Tuning a nanobody against an Anaerotignum metallopeptidase family protein

The target is a metallopeptidase family protein from unclassified Anaerotignum.

Target sequence: MISMEEFEILADQVANEIPSVFYNGLNGGIRLKEEERLHPLSREKAPVYILGLYIKDEFLGCRIELYYGSFAKVCRNFVKERMIKEIRDVLRHEFQHHVEIMCGNIDLILEDEKELKKIEKRRRRNM

Starting nanobody, numbered sequentially along the chain: QVQLQESGGGLVQPGGSLRLSCAASGSTISDSFVGWYRQAPGKQREPVAISFSEGITVYAEPVKGRFTISRDNAQNKVYLQMNSLKPEDTAVYYCWLFNFDTGKQSWGQGTQVTVSS

Predicted starting complex, target first:
Amino acid sequence: MISMEEFEILADQVANEIPSVFYNGLNGGIRLKEEERLHPLSREKAPVYILGLYIKDEFLGCRIELYYGSFAKVCRNFVKERMIKEIRDVLRHEFQHHVEIMCGNIDLILEDEKELKKIEKRRRRNM
Amino acid sequence: QVQLQESGGGLVQPGGSLRLSCAASGSTISDSFVGWYRQAPGKQREPVAISFSEGITVYAEPVKGRFTISRDNAQNKVYLQMNSLKPEDTAVYYCWLFNFDTGKQSWGQGTQVTVSS
């Protein structure tokens, strides 16, 4: 399993690949958390780890969090290339949440029940 | 290598319409962010419309309600329907793709759109 320091390096590499337009309105940036995070519906014999989370906070603004401890549980046997790809996939999902809330489709997000349910389902699974 | 080929640009009068097309090869668009940027003379390239997935899009404020981006995942194509065109829409329009498997951006060569009386 890679260290927290190595994870930070890889996450920074992935974050730098993402075009700057996607960061508009993401004033809290991407935060790396050392802890693991379990989904509230996790069971003792079937844990569901949250790898990343999009957070809209009234005071701290909008941010993405990545949980190293969760990656350590789910991705412990990943080689470097596979870990980078997993970080990309997680960030893709969290940036989709950000885009839906912050960019010009916010009314579409609120009124498109089908897409909103898909986003909430993916968000819960990624949690 | 991802290759993007634009078509559909041209000269049109104010209030007219154009439909831009972008054919992608070397990657499938279904798992990618795809979109359109434009660059007017003497200005920086700016995003116009970006499709994050089917049904999830963002538009630059000056084009909202006039431009519509769409995908054809089966033919691996992206479209930009441009209605109610204005002289300030005159630019080279570039197809754009961000590949999440490689972390790389790809650009087409651009197609000229000129809106003039």

All structures and binding effects here are computed by a model, not measured.

The first trial, T57->V + F100->P, gives a predicted loss in affinity against the starting design, which remains the baseline. Binder F100, in CDR3, rests against target R88 and R92, while binder T57, in CDR2, has no consistent partner. The variant cannot be placed reliably on the target. Proline removes an aromatic face suited to arginine and restricts the backbone, a plausible cost, though the two substitutions are not tested separately.

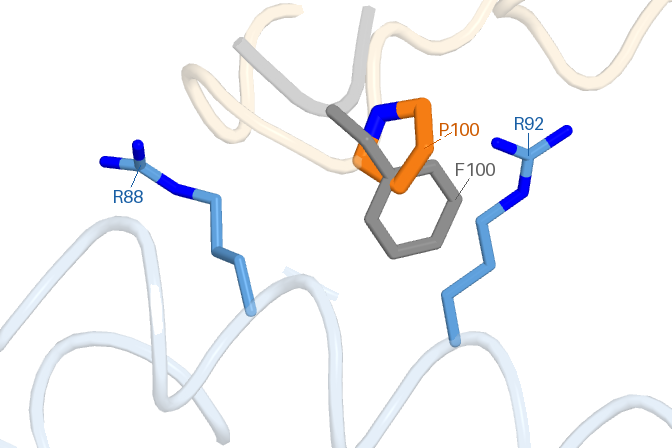
F100->P laid onto the earlier pose near target R88 and R92, with the old side chain gray, the new one orange and target residues blue. These views use one predicted model apiece and draw its polar contacts as dashes; the text goes by what most predictions agree on, which may be fewer bonds.

With Y59->H + F100->D, the binder is expected to bind less tightly. Binder Y59, in CDR2, makes no lasting contact, so suspicion again falls on position 100. Aspartate might seem a natural partner for target R88 and R92, yet no dependable pose emerges. A small charged group may be a poor replacement for a broad ring lying against those arginines.

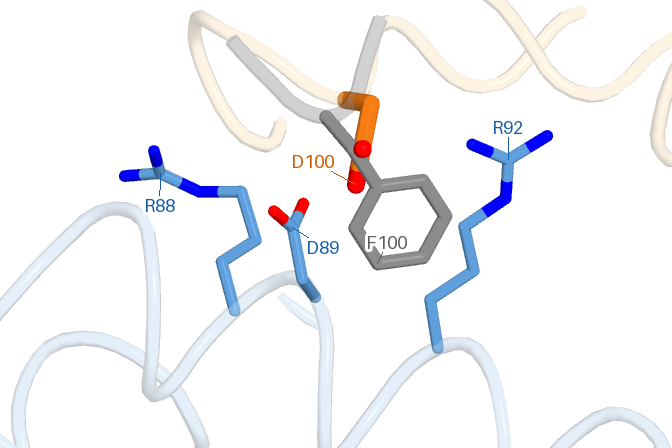
F100->D beside target R88, D89 and R92.

The binder with F98->W + F100->I is predicted to underperform the baseline. Binder F98, also in CDR3, sits against target E17, I18 and P19. Tryptophan adds bulk there, while isoleucine keeps position 100 hydrophobic but trades its flat ring for a branched chain. Either change of shape could be responsible, and the variant's placement is too uncertain to say which.

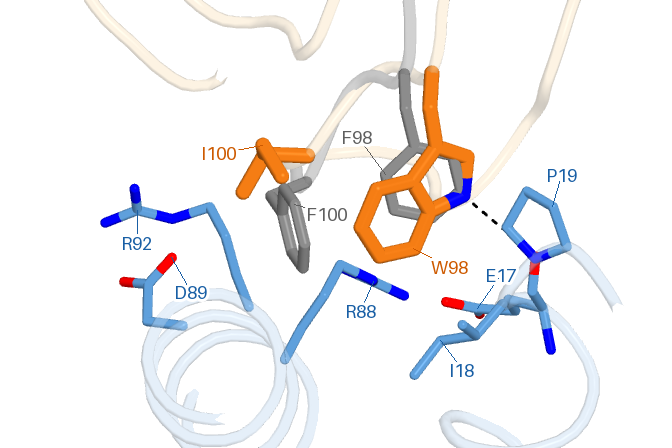
F98->W + F100->I with target E17, I18, P19, R88, D89 and R92.

For T102->D + G103->Q, the predicted outcome is a loss of affinity. Both original CDR3 residues only graze target R88, and binder G103 also brushes target E17. The variant has no trustworthy pose, and such light contacts explain little. Glycine allows backbone angles that other residues resist, so the loop's shape may be what suffers.

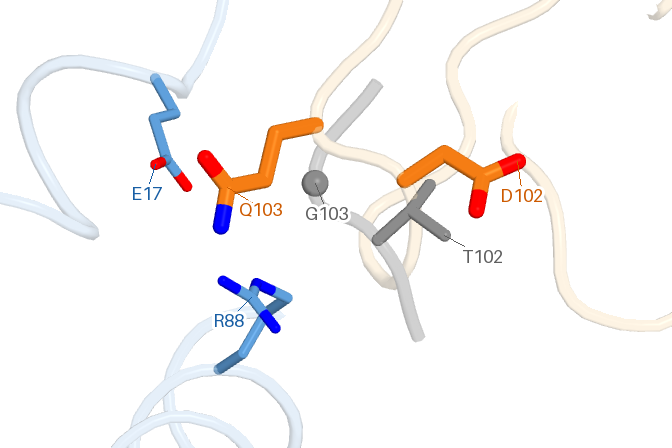
T102->D + G103->Q near target E17 and R88.

When introduced into this binder, D31->Y + F33->W improves predicted binding. In CDR1, D31 hardly reaches target R92, whereas Y31 lies against it and hydrogen bonds to target D89. Binder W33 keeps the old ring's contacts with target F22 and R92 and adds F95. The pose shifts, bringing binder F52 against target Q96. The larger aromatics probably cover this helical surface more fully, though neither can take the credit alone. Both enter the baseline.

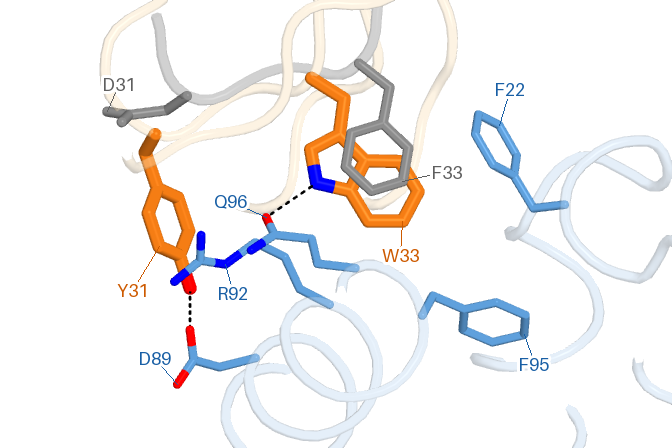
D31->Y + F33->W among target F22, D89, R92, F95 and Q96.

The variant F98->R + F100->M shows a computed loss in affinity. In the baseline, binder F98 covers target E17, I18 and P19, while F100 meets target R88 and R92 and makes a backbone hydrogen bond to R88. The variant docks differently: its R98 contacts target M102 and hydrogen bonds to that residue's backbone, and its M100 touches target N24 and M102. This suggests that one or both phenylalanines help set the binder's orientation.

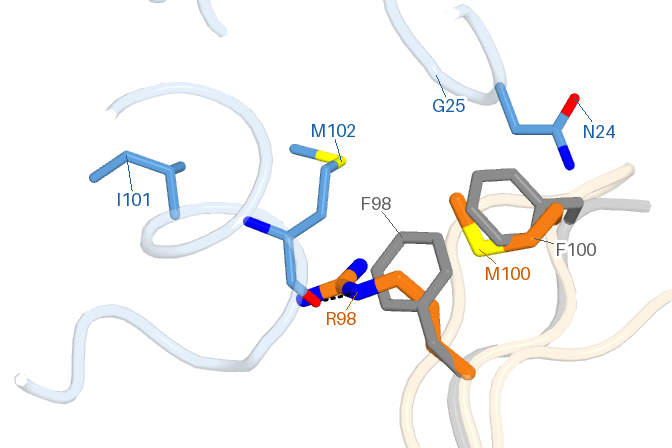
F98->R + F100->M, with the old binder laid onto the new pose, near target N24, G25, I101 and M102.

With Y31->F, the binder is expected to hold the target less tightly. Removing just the hydroxyl ends the hydrogen bond to target D89, and the ring no longer stays against target R92. Binder F100 also loses its backbone hydrogen bond to target R88. A reasonable inference is that a large ring at position 31 needs a polar tether to sit usefully.

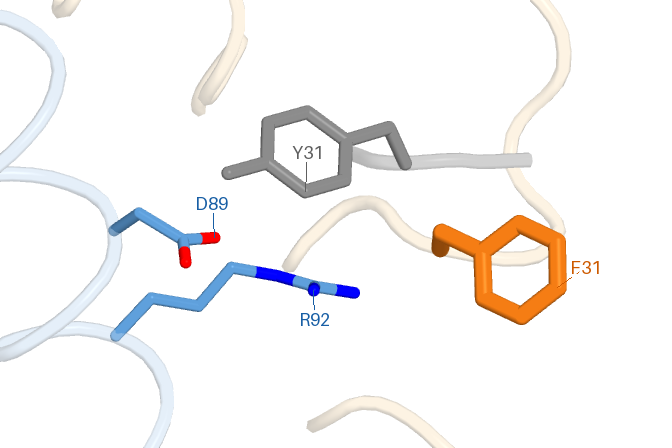
Y31->F beside target D89 and R92.

The binder with I50->M + F100->D falls short of the baseline in predicted affinity. In CDR2, M50 touches target F22 just as I50 does. Binder D100, however, only skims target K85, R88, D89 and R92, giving up the phenylalanine's packing and backbone hydrogen bond. As the pose shifts, binder Y31 gains a backbone hydrogen bond to target R92 and binder F98 reaches the same arginine, but W33 loses target F95. Negative charge again seems unable to stand in for the ring.

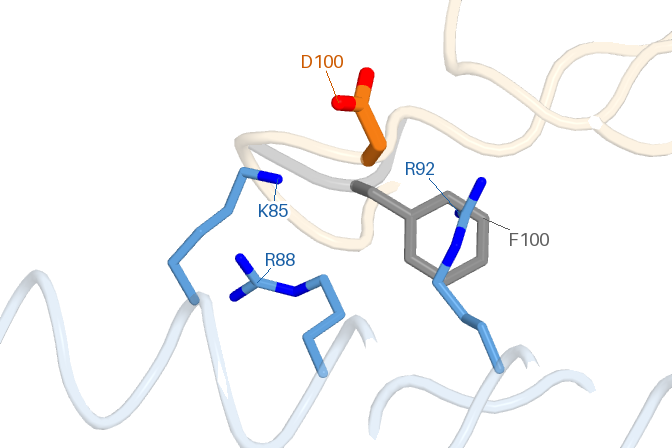
F100->D, with the old binder laid onto the new pose, near target K85, R88 and R92.

For G55->N + D101->G, the prediction is a large loss of affinity. Binder position 55, in CDR2, has no regular partner before or after, and position 101, in CDR3, keeps its backbone hydrogen bond to target R88 despite a shift in pose. These contacts do not explain the drop. Removing a negative charge near basic target residues may matter, as may taking a glycine from one loop and adding one to another.

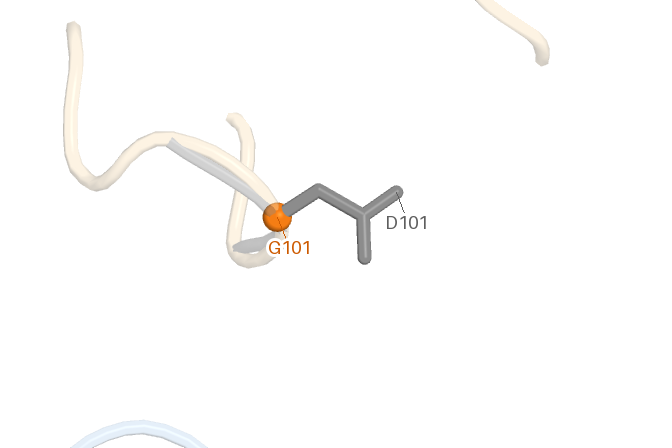
D101->G, with the old binder laid onto the new pose.

Introducing F52->E + T57->I severely impairs modelled binding. Binder F52, in CDR2, nestles against target F22, Q96 and V99, while T57 has no stable contact. No convincing pose is found for the variant. Putting a carboxylate on this largely nonpolar patch is the likelier cause, since glutamate is costly to strip of water, but the change at 57 may contribute.

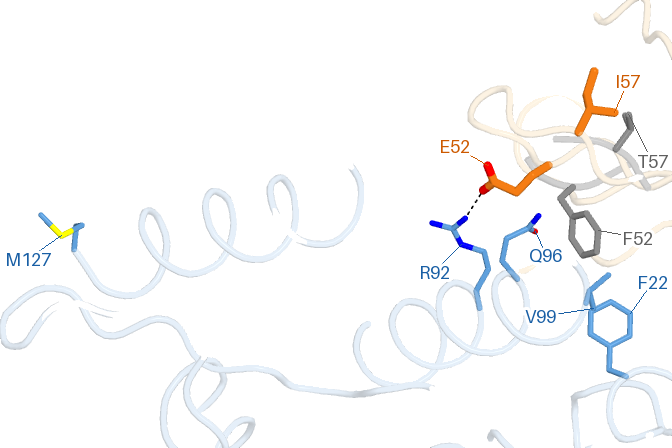
F52->E + T57->I with target F22, R92, Q96, V99 and M127.

The variant Y31->G + I56->L brings a predicted gain in affinity. Binder G31 gives up the hydrogen bond to target D89 and only brushes R92. In CDR2, L56 keeps the isoleucine's contact with target E100 and adds Q96. Leucine branches farther from the backbone, which may fit this helix better, and glycine leaves no untethered ring to accommodate. Their separate effects are unknown, but the tyrosine appears dispensable in this combination. Both substitutions are carried forward.

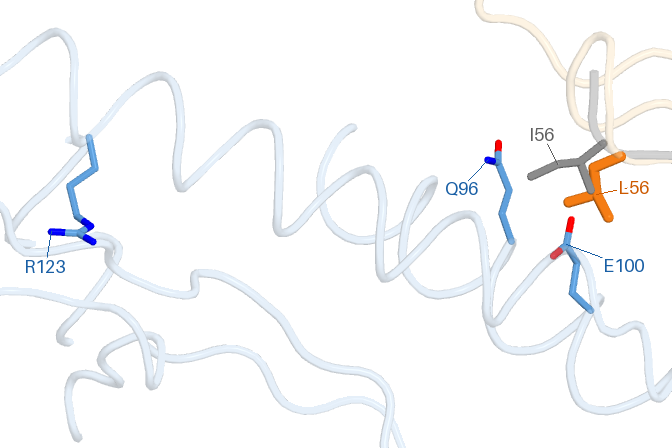
I56->L near target Q96, E100 and R123.

With V58->A, the binder is expected to bind more tightly. This CDR2 position exchanges its contact with target C103 for one with L108, and the pose shifts. Binder L56 now reaches target V99, while framework residues P47 and P62 settle against target L108 and I109, respectively. The smaller side chain seems to let the flank of the nanobody approach this hydrophobic loop. A58 joins the baseline.

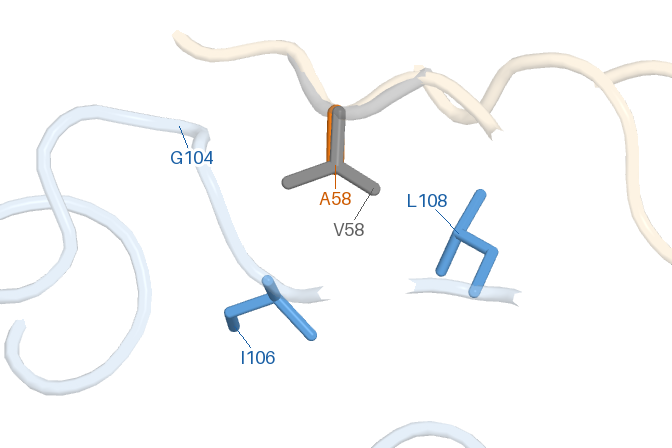
V58->A, with the old binder laid onto the new pose, near target G104, I106 and L108.

The binder with F52->L roughly matches the baseline in predicted affinity. Leucine retains target Q96 and V99 but loses F22. Binder G31 gains a backbone hydrogen bond to target R92, while binder P47 and A58 leave target L108, and P62 leaves target I109. Another hydrophobic side chain thus seems tolerable at 52, although the contacts do not show why these losses cost so little. The baseline keeps F52.

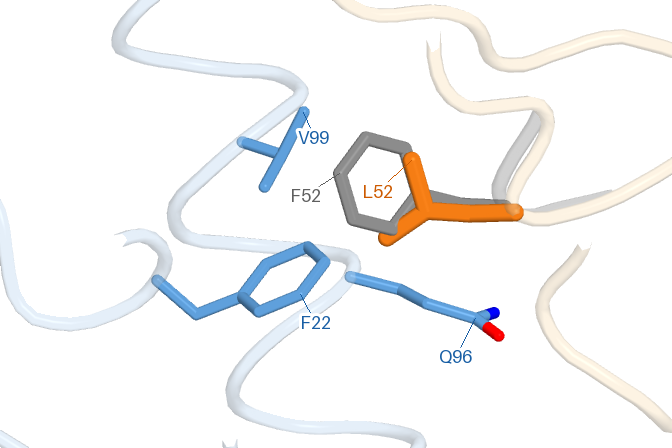
F52->L beside target F22, Q96 and V99.

For E54->D, the computed result is a large loss of affinity. Binder E54, in CDR2, has no persistent contact, whereas the shorter D54 touches target Q96. Meanwhile, binder P47 and P62 lose target L108 and I109. The previous trial sheds those contacts with little effect, so they are not a sufficient explanation. With the charge unchanged, altered loop geometry is one possibility.

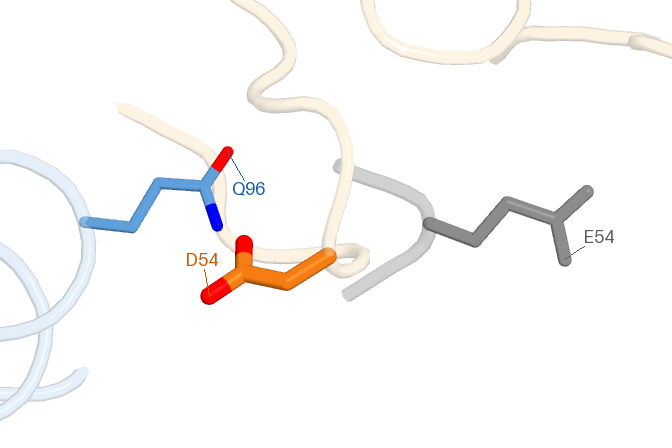
E54->D, with the old binder laid onto the new pose, beside target Q96.

When introduced into the baseline, G103->A + Q105->G sharply weakens predicted binding. In CDR3, G103 lightly touches target E17 and R88, and Q105 leans on target P19. The variant cannot be positioned with confidence. Glycine at 105 removes the side chain that meets P19, and alanine at 103 may strain the loop. Both trials replacing G103 fare worse, but neither isolates it.

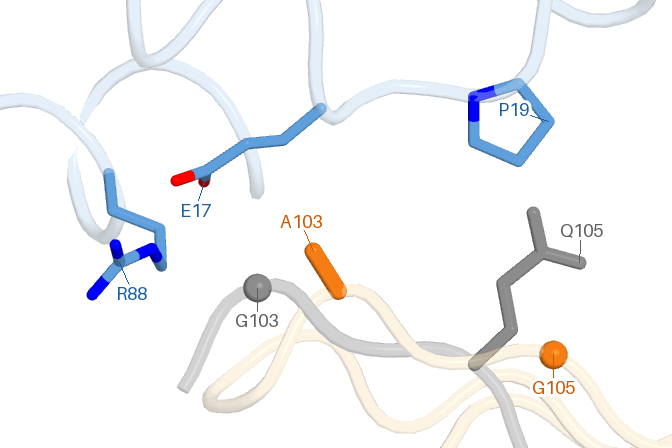
G103->A + Q105->G near target E17, P19 and R88.

The best design overall carries D31->G + F33->W + I56->L + V58->A relative to the start. It is predicted to bind far better than the starting nanobody, and its interface is modelled with confidence.

Final sequence: QVQLQESGGGLVQPGGSLRLSCAASGSTISGSWVGWYRQAPGKQREPVAISFSEGLTAYAEPVKGRFTISRDNAQNKVYLQMNSLKPEDTAVYYCWLFNFDTGKQSWGQGTQVTVSS

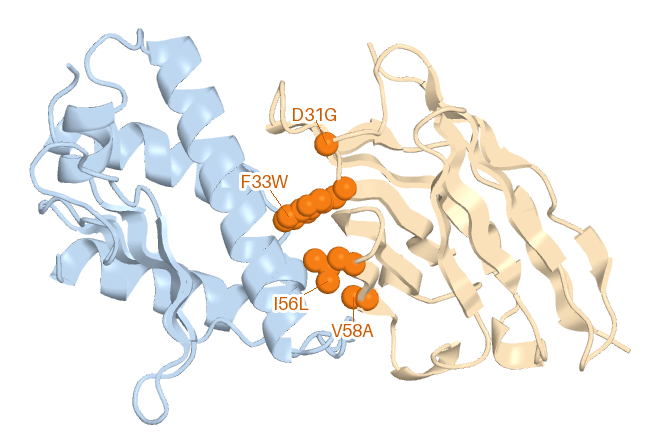
The final complex, with the target pale blue, the binder pale orange and side chains that differ from the start as orange spheres.

Against this target, the predictions favor a largely aromatic center. Binder W33 spans target F22, R92, F95 and Q96 and hydrogen bonds to Q96. Binder I50, F52 and W96 also gather around target F22, and position 52 appears to need a hydrophobic side chain, either phenylalanine or leucine. In CDR3, they favor keeping F98 against target E17, I18 and P19, F100 against target R88 and R92, and Q105 against target P19. Binder D101 adds a salt bridge with target K85 in the final model.

Beside that center, the favored design has leucine at 56 against target Q96, V99 and E100, and a small alanine at 58, with framework P47 meeting target L108 and framework A60 and P62 meeting target I109. Binder position 31 can be tyrosine or, alongside L56, glycine. The predictions argue directly against phenylalanine at 31 and aspartate at 54. On the weaker evidence of paired substitutions, they also discourage charge at 52, replacing the CDR3 phenylalanines, and adding or removing glycines at 55, 101, 103 and 105.